The target was a bacterial acylphosphatase: MQVFYSGRVQGVGFRYTVRATATGYEVAGTVANLADGRVQLIVEGAPEELESFRQAIRDSGLAHFIEHEEVTRSDARNDFRGFEIVR

The starting antibody Fv, numbered sequentially along each chain, was: VH: QVQLQESGPGLVKPSETLSLTCTVSGSSLSKYLWHWVRQPPGKGLEGLGVIKKLGSTNYNSALMSRVTISKDNSKSQVSLKMSSLTAADTAVYYCARVDPILGMDVWGQGTTVTVSS VL: DIQMTQSPSSLSASLGDRVTISCSASQGIYNNLNWYQQKPDGTVKLLIYYASKLHSGVPSRFSGSGSGTDYTLTISSLQPEDIATYYCQQWFSLPWTFGGGTKLEIK

This is the structural model for those sequences.
Amino acid sequence: MQVFYSGRVQGVGFRYTVRATATGYEVAGTVANLADGRVQLIVEGAPEELESFRQAIRDSGLAHFIEHEEVTRSDARNDFRGFEIVR
Amino acid sequence: QVQLQESGPGLVKPSETLSLTCTVSGSSLSKYLWHWVRQPPGKGLEGLGVIKKLGSTNYNSALMSRVTISKDNSKSQVSLKMSSLTAADTAVYYCARVDPILGMDVWGQGTTVTVSS
Amino acid sequence: DIQMTQSPSSLSASLGDRVTISCSASQGIYNNLNWYQQKPDGTVKLLIYYASKLHSGVPSRFSGSGSGTDYTLTISSLQPEDIATYYCQQWFSLPWTFGGGTKLEIK
């Protein structure tokens, strides 16, 4: 699952709270600031875990920073070992 | 109504293995995380480890070689095993349900374990 | 691991007083902090999650605030049933860690 977050999502601790939220889910992947001002989330796991994780980000203290969420789903590539902030 | 009840031996000898069970009623095991927390006499709360929804675990860094947490969804039980006990392991042991958003929203009553010769 | 330091370790106050308890983290935790109440009988309850959000059923006299490394639990008007030990806990990074506790007594 890939998610692009738009809004006031950079410079506000967004990536750090996403990483903290990931500690409660069995997911692996990355979160990164993009040069265009968005935040990119790439995450793999069981479909139910992925949807619960995405909803937890929406229900967290980050909710008011998110103006738009663009979600793309695909098959897992098994490229990740845990959850990391990358750039 | 969710209830968590810890059970196990009250007295255990040094070097032996502690085995505790948390019996859960009124809640699914598979929808939550489960945390074991202990409190030595007169001291604060210390997390021992967590078992996640699908069974992966994370343990207290100082204790990770001695601690194992498992669960049995069919029996509604979460288990703690701790090897190589010493007197420093004397404590009240709690289990807690962890909601991924709220944190430890339901706690057991705790069970006292004394490690003594 | 993230160390959590609570102050004071114990506190005595009168009924109706405003009580403030502090919690400091060894690094920024971005509001990933909870407060728990442990009654004298050992019963533990969640009070506050995500630094400032009140858990369902918790009296409105309890509030949480803070950011970065420094967080505060406030009881606006102390009641007899608030005799307890209060713990902060970070969930920013595994392993999740507790503060040392603040024991609250009524004069």

All structures and outcomes here were computed rather than measured, and real binding may differ.

In step 1, with heavy K53->R and light Y30->W, the complex was predicted to form more readily. The arginine kept the lysine's salt bridge to target E49, added a hydrogen bond to target S52 and lay against target Y25. The larger tryptophan ring reached target G13 as well as Y16, while light F92 lost contact with target A20. Either substitution could have supplied the gain, and both entered the working design.

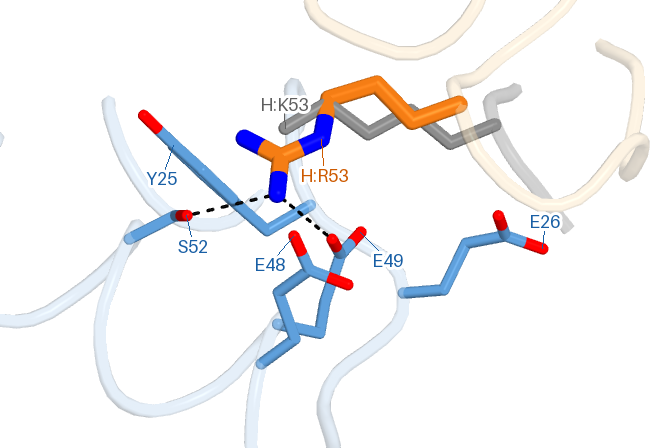
Heavy K53->R is shown near target Y25, E49 and S52, with the old side chain gray, the new one orange and target residues blue. These views use one predicted model apiece and draw its polar contacts as dashes; the description keeps to bonds found in a majority of the models.

Versus the working design, the step 2 variant, heavy G55->N with light N32->L, was predicted to be the weaker binder. The glycine's backbone had hydrogen-bonded to target E26, which the asparagine only grazed, perhaps because the loop needed glycine's conformational freedom. The leucine touched target T17 as well as A20, but light Y50 lost its own packing against that threonine. Neither was kept.

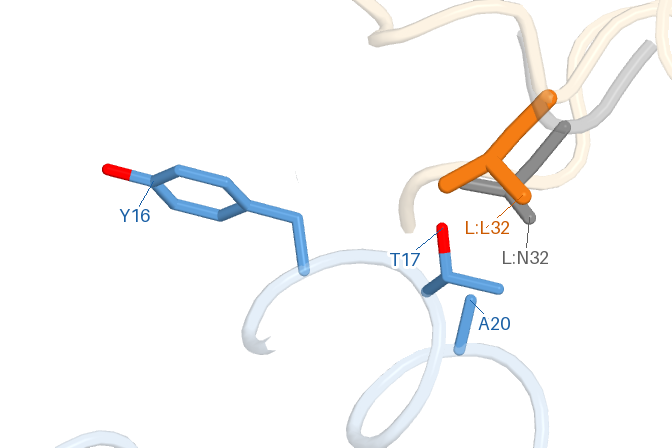
Light N32->L is shown with target Y16, T17 and A20.

The computed verdict on step 3, heavy G55->L with heavy I101->F, was greatly reduced binding. The glycine had bonded to target E26, and the isoleucine had rested on target A56 and D59. The variant could not be placed reliably on the target, so crowding by the larger side chains was only a guess. Both were discarded.

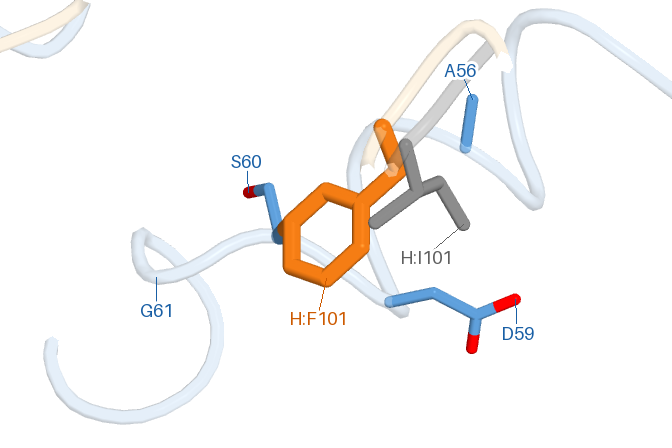
Heavy I101->F is shown with target A56, D59, S60 and G61.

Following light W30->A and light N32->R in step 4, the antibody was expected to bind more weakly. Alanine gave up the ring's contacts with target G13 and Y16. Arginine stayed against target A20 and hydrogen-bonded to target T21, but light Y50 lost its hold on target T17 and G61. The lost aromatic packing probably outweighed the new bond, and the pair was dropped.

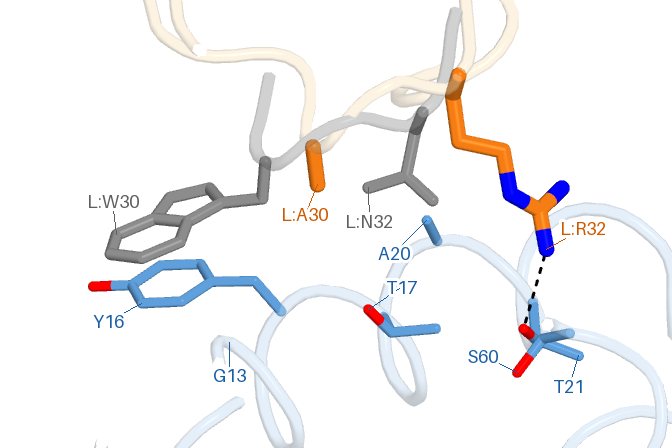
Light N32->R and W30->A are shown with target G13, Y16, T17, A20 and T21.

With heavy P100->F alone in step 5, the complex was predicted to form far less readily. Proline had sat against target Y25, and no trustworthy arrangement emerged for the phenylalanine variant. Exchanging a small, rigid residue for a bulky one may have disturbed CDR-H3 in these surroundings. Proline stayed.

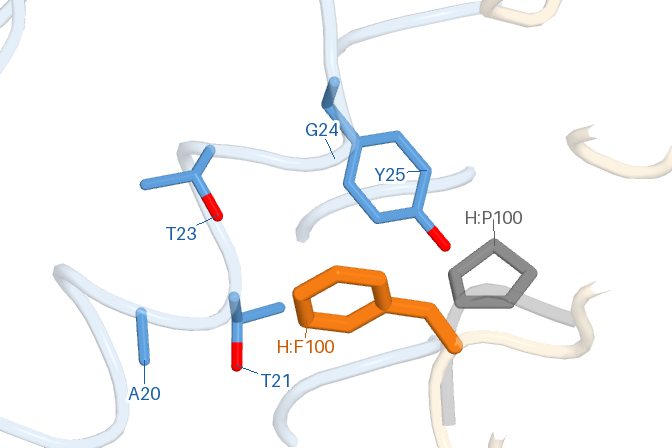
Heavy P100->F is shown with target A20, T21, T23, G24 and Y25.

Against the working design, step 6, heavy R53->K with heavy L54->F, was modelled as a much weaker binder. The arginine had engaged target Y25, E49 and S52, while the leucine had lain against target E26 and E49. The new complex was too uncertain to read. Since lysine had formed a salt bridge in the starting design, phenylalanine was the likelier problem, but both were rejected.

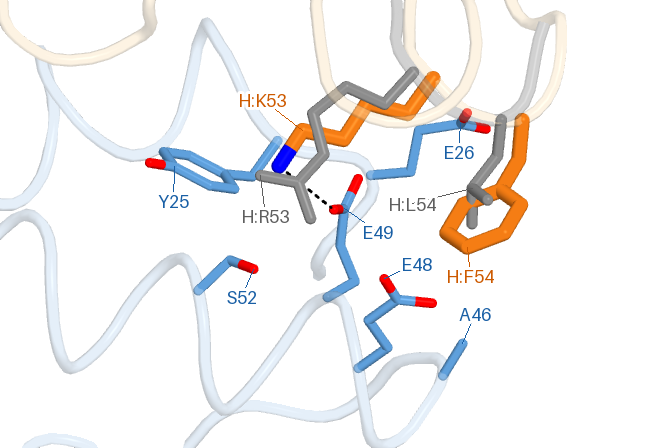
Heavy L54->F and R53->K are shown with target Y25, E26, E49 and S52.

For step 7, heavy L54->F with light Y50->L, the predicted verdict was sharply reduced binding. The tyrosine had hydrogen-bonded to target T17 and covered target G61 and L62, and leucine offered neither its hydroxyl nor its ring. Again no dependable structure emerged, adding to the suspicion that heavy 54 had little room for an aromatic group, though that substitution was never tested alone. The working design stood.

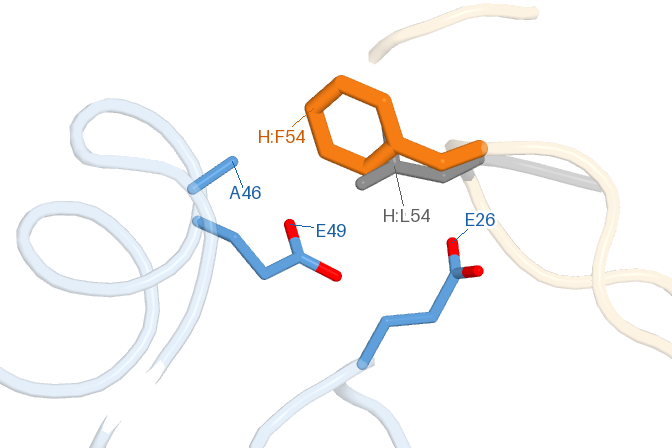
Heavy L54->F is shown with target E26, A46 and E49.

After heavy S56->D and light F92->I in step 8, the antibody was expected to bind more weakly. Aspartate kept the backbone bond to target E26 but replaced serine's side-chain hydrogen bond with a negative charge beside that glutamate, a probable source of repulsion. Isoleucine touched target A20 instead of Y16, and light Y50 came away from target T17. Neither was carried forward.

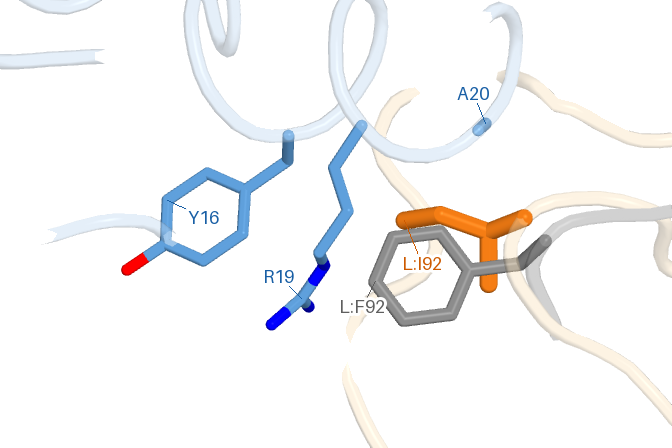
Light F92->I is shown with target Y16, R19 and A20.

When the binder underwent light W91->A in step 9, its complex was predicted to form more readily. Tryptophan had pressed against target A20, whereas alanine hardly reached it, and neighbouring light F92 took up that contact. Removing the large ring may have let CDR-L3 settle more comfortably against the target helix. Alanine joined the working design.

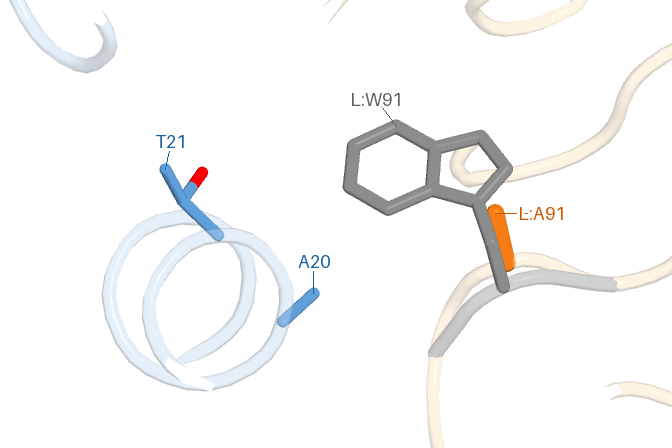
Light W91->A is shown with target A20 and T21.

Versus this updated design, the step 10 variant, light W30->I with light F92->D, was computed to be by far the weaker binder. Isoleucine held target Y16 but lost G13. Aspartate made a salt bridge and a backbone hydrogen bond to target R19, yet surrendered phenylalanine's packing across target Y16, R19 and A20. Charge pairing apparently could not make up for the loss of both rings, and the pair was set aside.

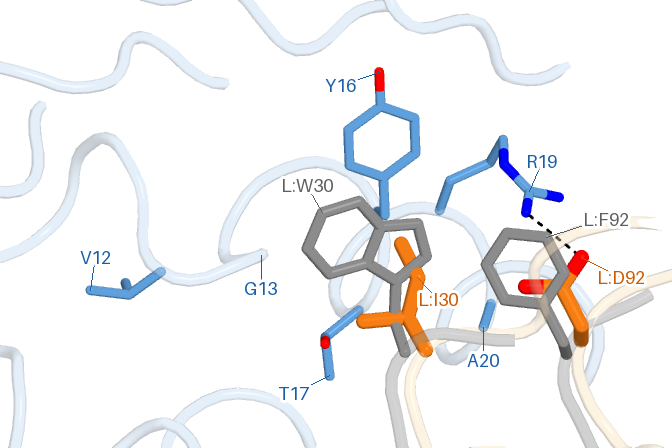
Light F92->D and W30->I are shown with target G13, Y16, R19 and A20.

The modelled verdict on light W30->Y in step 11 was essentially unchanged binding. Tyrosine met target Y16 without reaching G13, so that extra contact seemed to matter little. This hinted that heavy R53 explained the gain in step 1, although light 91 had changed in between. Tryptophan was retained.

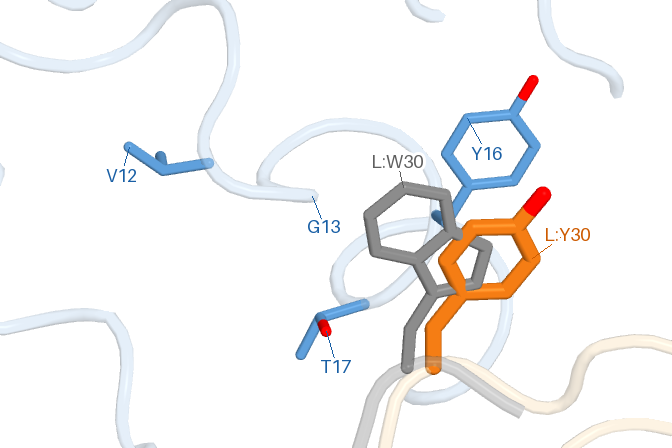
Light W30->Y is shown with target V12, G13, Y16 and T17.

Following heavy L54->N and heavy I101->N in step 12, the antibody was predicted to bind much more weakly. Heavy N54 formed a side-chain hydrogen bond to target E26, but the backbone bonds from heavy 54, 55 and 56 to that glutamate vanished, as did the bond from heavy K52 to target T23. Heavy N101 kept target A56 and lost D59. The hydrophobic originals, which remained, may have helped seat both loops.

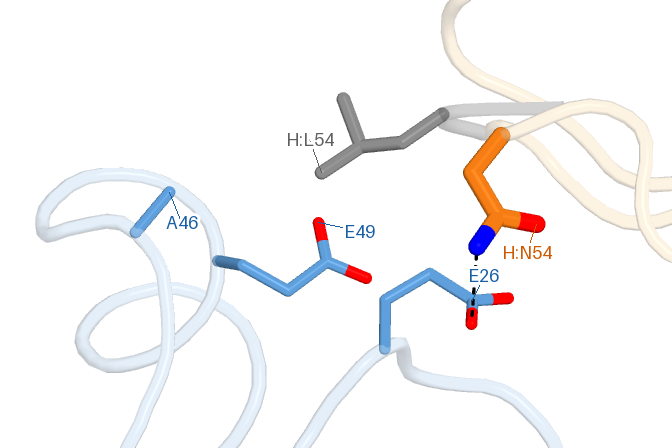
Heavy L54->N is shown with target E26, A46 and E49.

With heavy P100->F in step 13, now alongside light A91, the complex was expected to form less readily. Proline's contact with target Y25 disappeared, and phenylalanine found no lasting partner on the target. Heavy I101 picked up target S60, while light F92 lost target R19. The ring seemed to add bulk without useful packing and was not adopted.

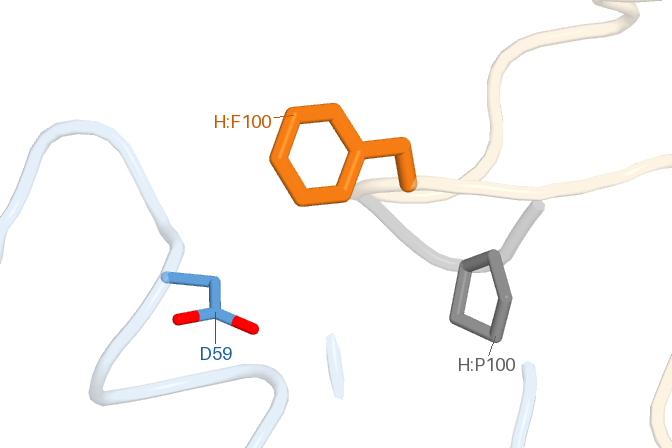
Heavy P100->F is shown near target D59, with the old binder laid onto the new pose.

Compared with the working design, step 14, heavy P100->Y with light Y50->L, gave the weaker predicted binder. The new tyrosine retained target Y25, reached A56 and hydrogen-bonded to D59. However, the leucine abandoned target T17 and G61 and merely brushed S60, heavy I101 lost target A56, and heavy G55 lost its bond to target E26. A local gain was apparently outweighed across the interface, so neither was kept.

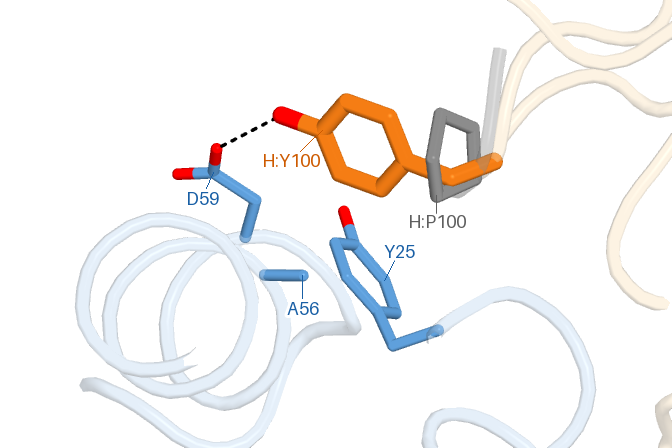
Heavy P100->Y is shown with target Y25, A56 and D59.

The computed verdict on step 15, combining heavy P100->F, G103->L and M104->F, was improved binding. Where proline had simply touched target Y25, phenylalanine made a backbone hydrogen bond to it and lay across target Q55, A56 and D59. Heavy L102 gained target T21 and G24, and heavy K52 also reached that glycine. Heavy 103 and 104 had no persistent target contact before or after, yet they were all that separated this variant from step 13. One or both probably reshaped CDR-H3 so that the ring could fit. All three substitutions entered the working design.

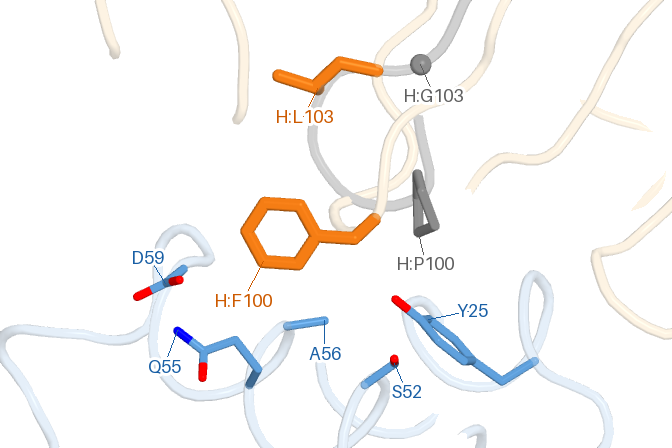
Heavy P100->F and G103->L are shown with target Y25, Q55, A56 and D59.

After heavy S56->N and heavy L102->I in step 16, the antibody was expected to bind more weakly. Asparagine preserved serine's interactions with target E26, although heavy G55 lost its bond there. Isoleucine only skimmed target T21 and G24, where leucine had fitted closely, and heavy F100 lost target Q55. Branching nearer the backbone may have spoiled the fit at heavy 102, but the effects were not separated. Both were dropped.

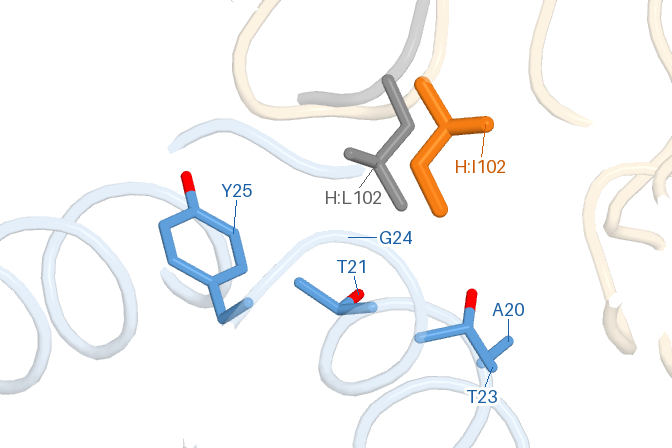
Heavy L102->I is shown with target A20, T21, T23 and G24.

With light S93->L in step 17, the complex was predicted to form about as readily as before. Serine and leucine each made only glancing contact with target T23, suggesting that the extra hydrophobic surface had little to cover. Serine stayed.

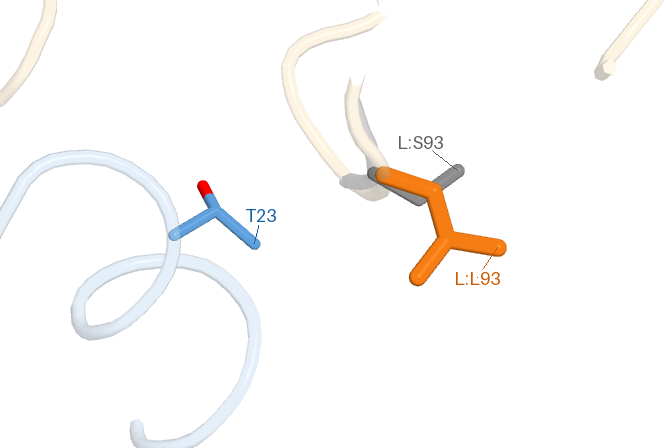
Light S93->L is shown with target T23.

The best design overall came from step 15 and was predicted to bind far better than the start, with a confidently modelled interface. It carried heavy K53->R, P100->F, G103->L and M104->F, together with light Y30->W and W91->A.

Its sequence was: VH: QVQLQESGPGLVKPSETLSLTCTVSGSSLSKYLWHWVRQPPGKGLEGLGVIKRLGSTNYNSALMSRVTISKDNSKSQVSLKMSSLTAADTAVYYCARVDFILLFDVWGQGTTVTVSS VL: DIQMTQSPSSLSASLGDRVTISCSASQGIWNNLNWYQQKPDGTVKLLIYYASKLHSGVPSRFSGSGSGTDYTLTISSLQPEDIATYYCQQAFSLPWTFGGGTKLEIK

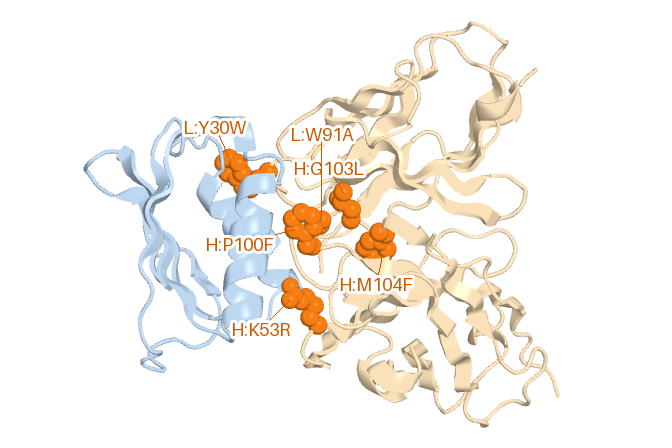
The whole final complex is shown with the target pale blue, the binder pale orange and side chains that differ from the start as orange spheres.

On the heavy chain, the predictions favored a CDR-H2 whose backbone held target E26, with leucine at heavy 54, glycine at 55 and a small, neutral hydrogen-bond donor at 56. Beside these, heavy K52 bonded to the backbone of target T23, and a long positive side chain at heavy 53 met target E49 and S52. They also favored a hydrophobic CDR-H3, with heavy F100 and I101 on the helix bearing target A56 and D59, and heavy L102 over target T21 and G24. The ring at heavy 100 paid off only in company with heavy L103 and F104.

On the light chain, the predictions favored aromatic side chains at light 30 and 92 around target Y16, with tyrosine or tryptophan serving about equally at 30. Tyrosine suited light 50 against target T17 and G61, alanine outdid tryptophan at light 91, and light 93 tolerated serine or leucine. The changes to avoid, inferred mostly from paired substitutions, were an acid beside target E26, an aromatic ring at heavy 54, loss of heavy G55, polar replacements for heavy L54 and I101, and removal of the rings at light 30, 50 and 92.